# Tuning a minibinder against PTS sugar transporter subunit IIA

The target is PTS sugar transporter subunit IIA from a Verrucomicrobiota bacterium: MNRKAVELLRSATFISKLGAPSILDGIEKMLAAVAGNPAVLDLNSFRRAVLERQKMNPPFAPSGVAFPHARTDAVQALVVGVATLASPLPADAINIRLMFLIGIPKTATQEYLELMSFLTRNLRTPSAVEELCRITDKDQFLGALAAS

The starting design is a 65-residue minibinder: NMSEPDKAMEVGFGLRLLDGTGKHMTPGRAARYRASIVAMIDDLPPDNRAEARRELARVDAELAR

In silico complex, binder last:
Amino acid sequence: MNRKAVELLRSATFISKLGAPSILDGIEKMLAAVAGNPAVLDLNSFRRAVLERQKMNPPFAPSGVAFPHARTDAVQALVVGVATLASPLPADAINIRLMFLIGIPKTATQEYLELMSFLTRNLRTPSAVEELCRITDKDQFLGALAAS
Amino acid sequence: NMSEPDKAMEVGFGLRLLDGTGKHMTPGRAARYRASIVAMIDDLPPDNRAEARRELARVDAELAR
């Protein structure tokens, strides 16, 4: 279970200290960063699906994590982007510091939900998230995330 | 306007987020987020709805601990 989630995250696009003036701008930059992933079949459709989902009560962990996502035929496998933000962005009275962009094909709903169980258990507090956001190396970031 | 499989996935995600982080939400935020999950559960097919309600009850009990 935890090994599967960490394996998924090892293949993720990782951006350290992403500069963005808003959550939506951050999402656009993360979409651009995952565009080269061969699992992305149709970037424009993926982008539209994520932005539409973001309008519908987007989920935020109170620890400072956003999970922009969409279940869409625009991806053929689970697509994950991870970004630590250069500066916190306010959303719904939470300071967002960490973002997980996730594209979910219809065949990977269970895999996605297992990833979310892992993330929500390991990203419970602002201090845990803040410690992770100080790490700029992807492998060190994932090691610290898995040890949480 | 979500499809039924999309709603089922969002319920699953929402229950996991509430379970993992709900003790760290303010009471008002937890209640508002829980209400949004309940609204999605109410729109699920009967078997999915019954399962989701059992899981929500488990999460409620855990958060009350």

The binder's first helix lies across a site of mixed chemistry. The target offers charged and polar groups at R53, H69 and R71, a largely hydrophobic patch around P59, F67, Y112 and M116, and a rim along L113, S117, T120 and R124. The binder's second helix reaches target D92 and I94.

All structures and binding effects described here come from computation, not experiment. Each design modifies the best design so far.

## 1. G20→W and Y33→F

Binder G20 grazes target T120 and R124, while Y33 brushes target P59. Predicted affinity falls sharply, and no reliable binding pose emerges. Tryptophan may not fit where glycine sat, though the mutations are not tested separately.

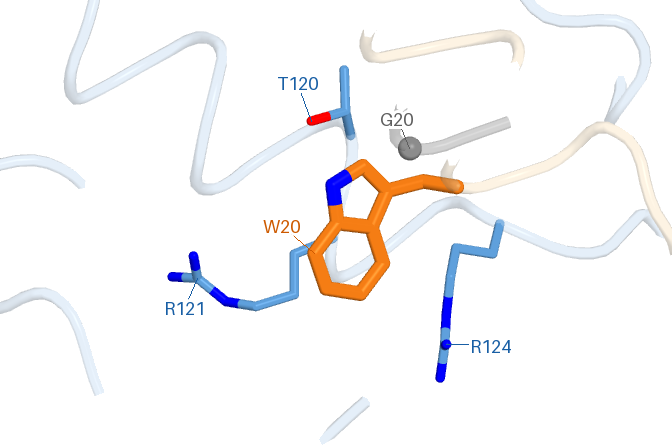
G20→W beside target T120, R121 and R124, with the old side chain gray, the new one orange and the target blue. Dashes in these pictures mark polar contacts in a single prediction; the text goes by what most predictions agree on, which may be fewer bonds.

## 2. E10→D and R16→Y

Binder E10 forms a salt bridge with target R53 and a hydrogen bond with H69. Binder R16 hydrogen-bonds to target S117 and the L113 backbone, and through its own backbone to T120. The pair brings a large fall in predicted affinity, leaving the binder's placement uncertain. Aspartate may be too short for its partners, and tyrosine probably cannot reproduce arginine's bonds.

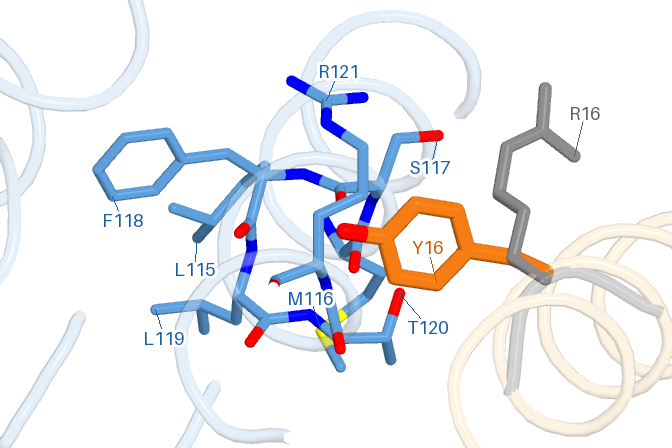
R16→Y, laid onto the earlier design's pose, near target M116, S117 and T120.

## 3. Y33→L

Y33, on the binder's second helix, makes only glancing contact with target P59. With leucine, predicted affinity rises, and this becomes the best design so far. L33 also just skims P59, but binder F13 gains contact with target H69. The smaller side chain may let the first helix settle better.

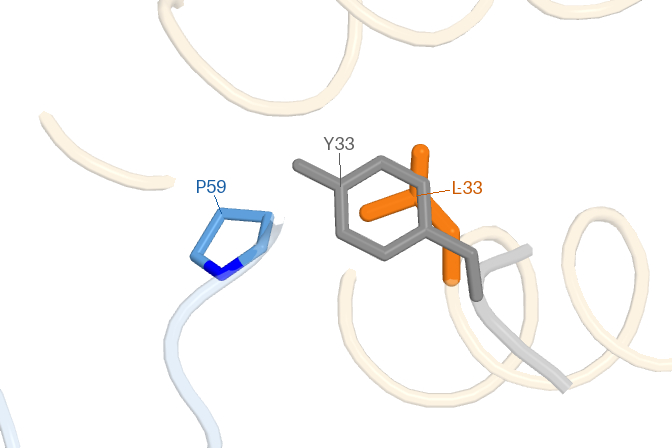
Y33→L next to target P59.

## 4. D19→N

Binder D19 sits on the first helix without a lasting target contact. Predicted affinity falls. Asparagine finds no partner either, and binder L17 and T21 lose touch with target T120. The negative charge may help position this stretch indirectly.

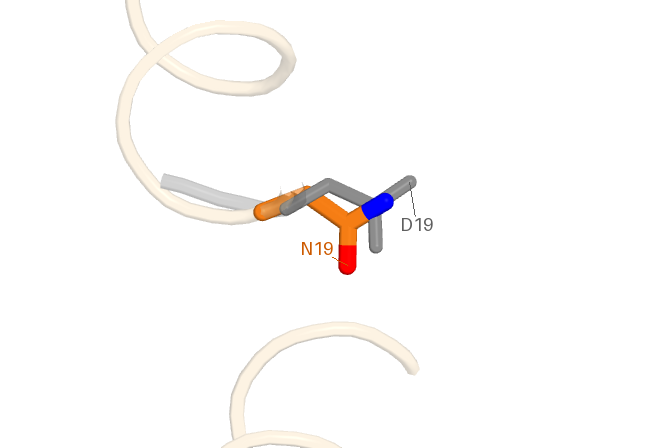
D19→N, with no target residue close enough to draw.

## 5. H24→F and D60→E

Binder H24 rests against target R124, while D60, on the third helix, has no regular partner on the target. Predicted affinity is about unchanged, so the pair is not kept. F24 reaches target T125 as well as R124, and E60 stays out of the interface. An added contact does not guarantee a gain.

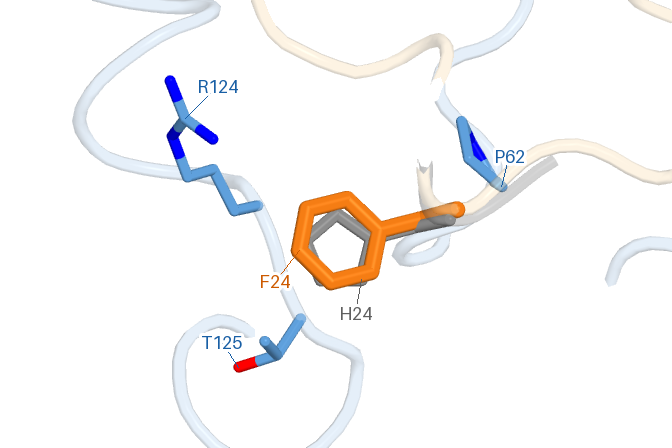
H24→F among target P62, R124 and T125.

## 6. M9→Q

Binder M9 nestles among target R71, I104, T109 and Y112. Predicted affinity falls steeply. Glutamine keeps these neighbors and even adds a hydrogen bond to T109. That bond probably fails to repay the cost of stripping water from a polar amide in a partly hydrophobic pocket.

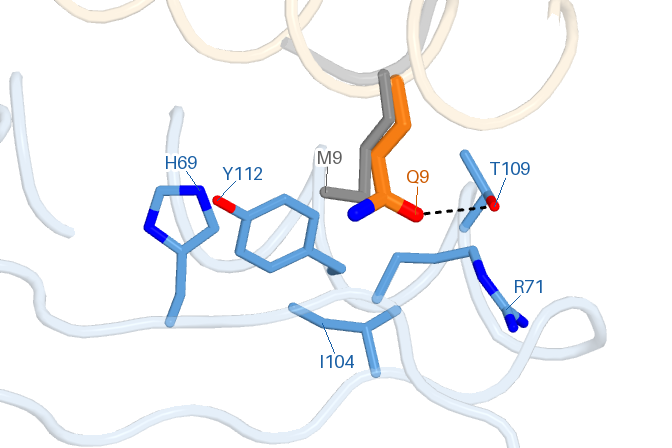
M9→Q surrounded by target H69, R71, I104, T109 and Y112.

## 7. R16→W

Binder R16 lies along target L113 and S117, hydrogen-bonding to both. With tryptophan, predicted affinity falls a long way, and the complex has no dependable arrangement. A rigid, bulky ring seems a poor substitute for a flexible chain tipped with hydrogen-bond donors.

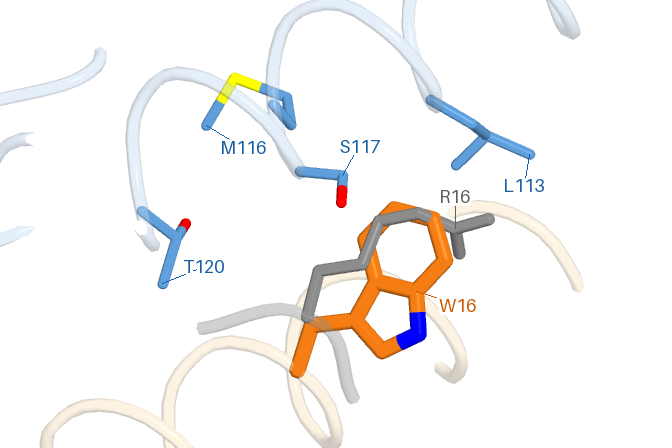
R16→W beside target L113, M116, S117 and T120.

## 8. M2→V and E10→W

Binder M2 leans on target R53 and M56, and E10 bonds with target R53 and H69. The result is a sharp fall in predicted affinity, with no trustworthy pose. Trading a salt bridge for a large neutral ring is a plausible cause, but the shorter valine may contribute.

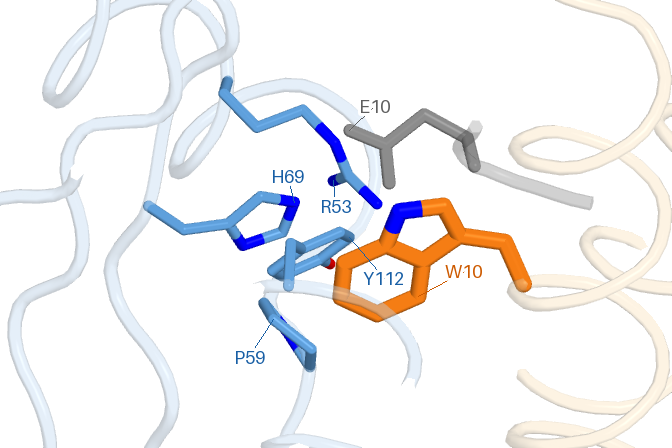
E10→W near target R53, P59, H69 and Y112.

## 9. R16→F

This mutation replaces the binder arginine that bonds to target S117 and the L113 backbone. Predicted affinity falls heavily, and where the binder sits is unclear. Phenylalanine's side chain cannot donate those hydrogen bonds, which likely matters alongside its shape.

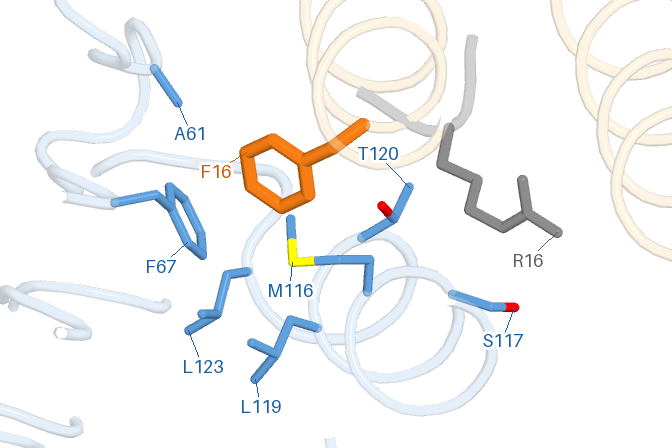
R16→F with target F67, M116, S117 and T120.

## 10. G12→W and L17→T

Binder G12 lightly meets target L113, while L17 fits against target P59, A61 and T120. Predicted affinity falls far, and no convincing pose remains. Tryptophan could crowd the target helix, and threonine offers less hydrophobic surface and favors helices less than leucine. Either could be responsible.

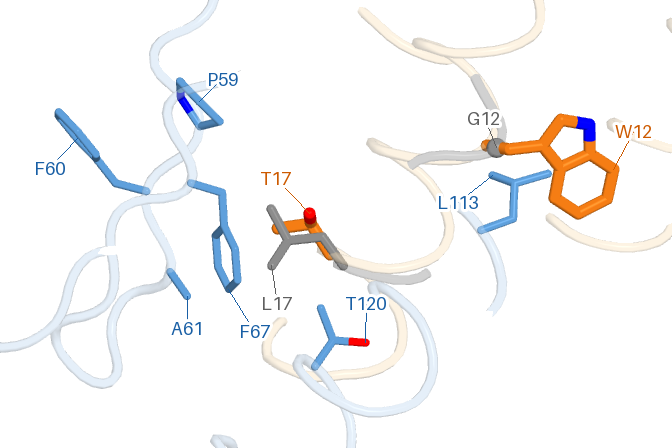
L17→T and G12→W near target P59, A61, L113 and T120.

## 11. H24→F and E51→R

Binder H24 contacts target R124, and E51, on the third helix, has no persistent target contact. Predicted affinity rises, so both mutations join L33 in the best design so far. F24 again spans target R124 and T125, while R51 finds no partner. Since F24 brings no net gain in design 5, the third-helix mutations may make the difference, perhaps through overall charge. The contacts do not settle it.

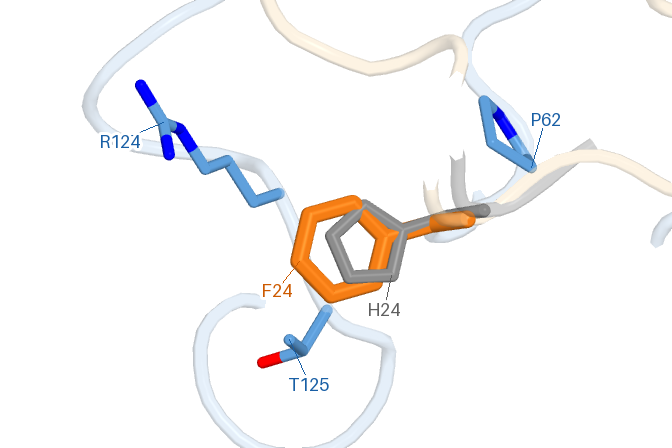
H24→F alongside target P62, R124 and T125.

## 12. L18→Y and P45→E

Neither L18, on the binder's first helix, nor P45, in a loop, consistently touches the target. Predicted affinity falls sharply. The replacements make no firm contacts either, but binder M2, L17 and T21 lose target R53, P59 and T120, respectively. A disturbance within the binder's fold may be reaching the interface.

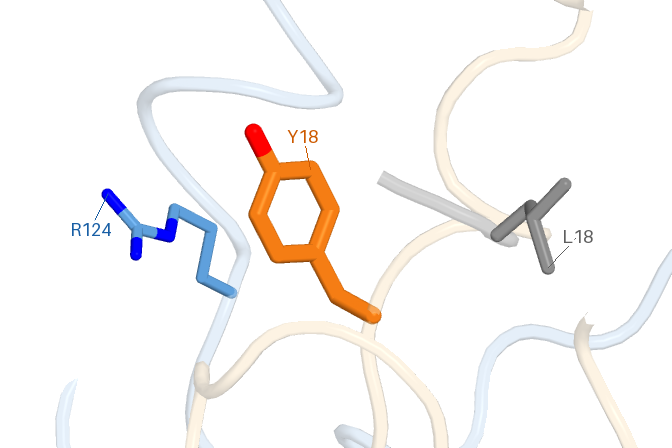
L18→Y near target R124, with the old binder laid onto the new pose.

## 13. L18→Y and M40→Q

Like L18, M40 on the binder's second helix has no stable target contact. There is a large fall in predicted affinity. Both new residues stay off the target. Binder D6 gains packing against target R71, but R16 loses its bond to target S117, and M2 and E10 lose some packing. L18→Y is a suspect shared with design 12, although it is never tested alone.

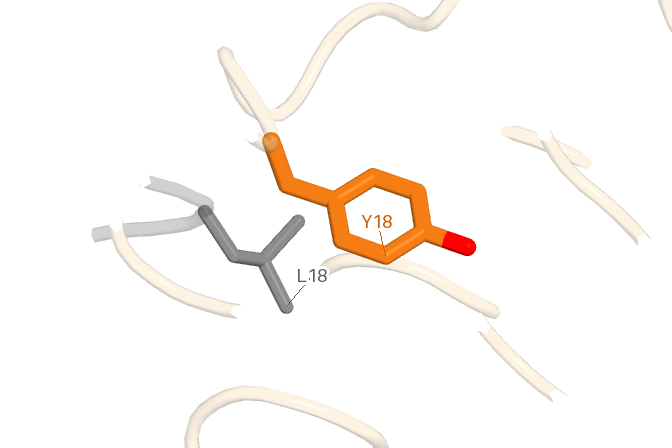
L18→Y, with no target residue within drawing range.

## 14. G14→A and D19→N

Binder G14 and D19 both lie on the first helix without holding the target. Predicted affinity falls steeply. N19 grazes target R124 and binder F13 gains target Y112, but L17 loses target P59 and T120, and M2 loses target R53. The fall exceeds that of D19→N alone on an earlier design, suggesting that alanine's extra methyl group adds strain.

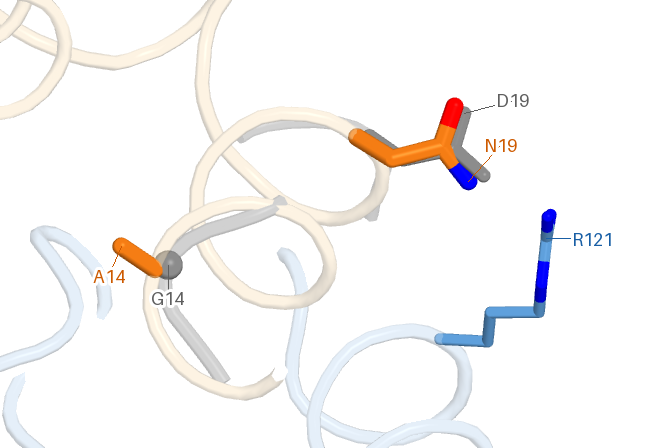
D19→N and G14→A with target R121.

## 15. P5→Y and R16→M

Binder P5 skims target R71, and R16 hydrogen-bonds along the target helix. Predicted affinity falls. Y5 has no regular partner, and binder F24 shifts from target R124 toward P62. Methionine lies against target L113, M116 and S117 without hydrogen bonds, so it may mimic arginine's flexible stem while lacking the polar tip.

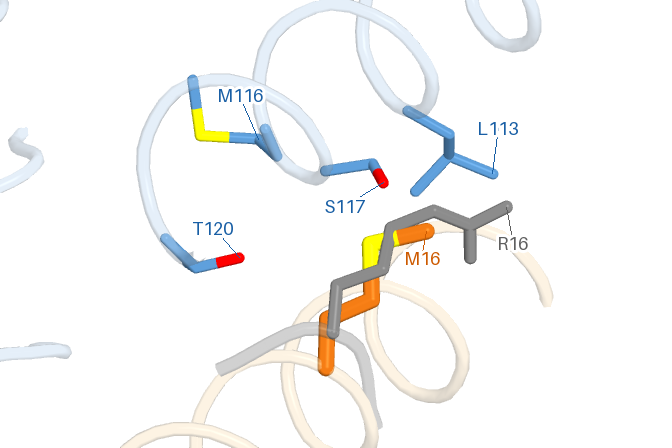
R16→M against target L113, M116, S117 and T120.

## 16. F13→W and R16→N

Binder F13 sits among target P59, F67, H69 and M116, a helical turn from R16 and its bonds to target L113, S117 and T120. Predicted affinity falls greatly. W13 adds target Y112, while N16 keeps the L113 backbone bond but loses the others. Binder M2, L17 and T21 also shed contacts. Asparagine may be too short, or tryptophan may wedge the helix outward.

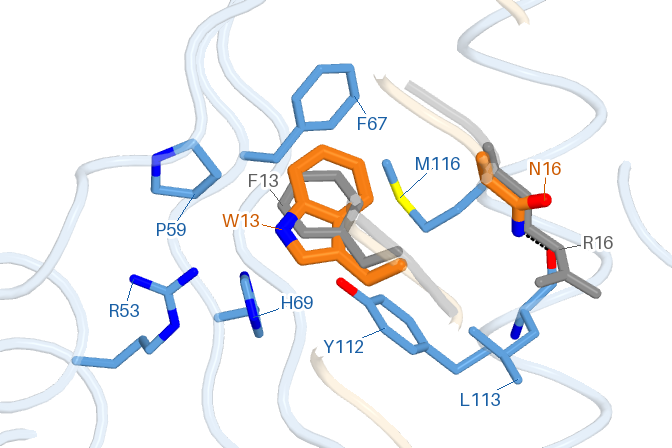
F13→W and R16→N among target P59, F67, H69, Y112, L113 and M116.

## 17. D43→A

D43, on the binder's second helix, has no sustained target contact. Predicted affinity holds roughly level, and the mutation is not kept. Alanine also stays clear of the target, so this charge appears dispensable.

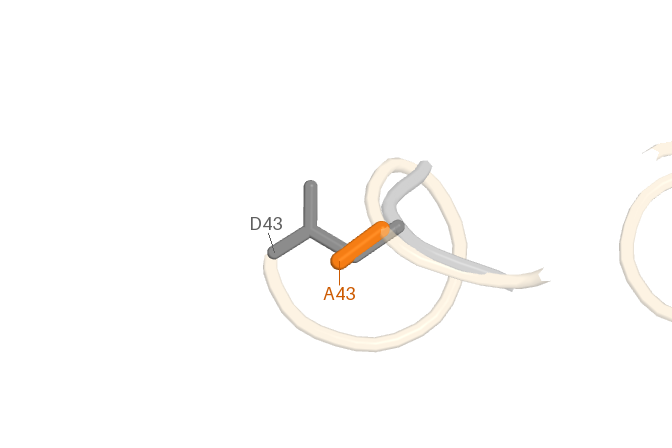
D43→A, with no target residue near enough to show.

## What the predictions favor

The best design overall carries Y33→L, H24→F and E51→R: NMSEPDKAMEVGFGLRLLDGTGKFMTPGRAARLRASIVAMIDDLPPDNRARARRELARVDAELAR

Its predicted affinity is far above that of the start, and its interface is modelled with confidence.

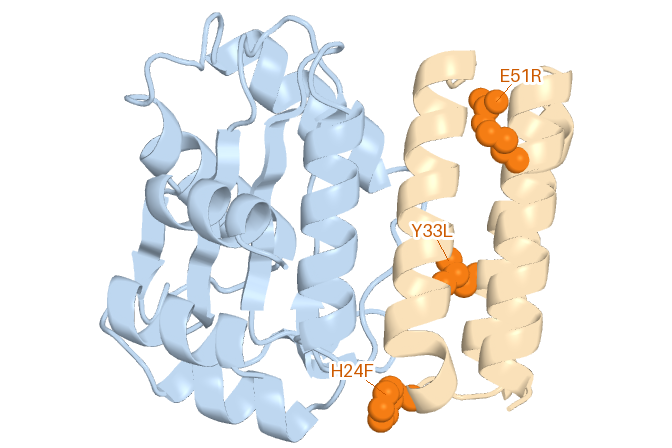
The final complex, with the target pale blue, the binder pale orange and the mutated side chains as orange spheres.

The predictions favor a first helix with a hydrophobic center: M9 in the pocket by target I104 and Y112, F13 over target F67 and M116, and L17 against target P59 and A61. Charged residues flank it, with binder D6, E10 and R29 pairing with target R71, R53 and D92, although D6 and R29 are never varied.

Binder position 16 appears to need arginine's reach and hydrogen bonds, since every design replacing it loses predicted affinity. Leucine is preferred to tyrosine at 33, and phenylalanine at 24 is favored together with arginine at 51.

The clearest things to avoid in the binder are aromatic rings at 16, a polar amide at 9 and asparagine at 19. Paired mutations also suggest keeping E10, leaving glycines 12, 14 and 20 small, and taking care with L18, even though it has no lasting contact with the target.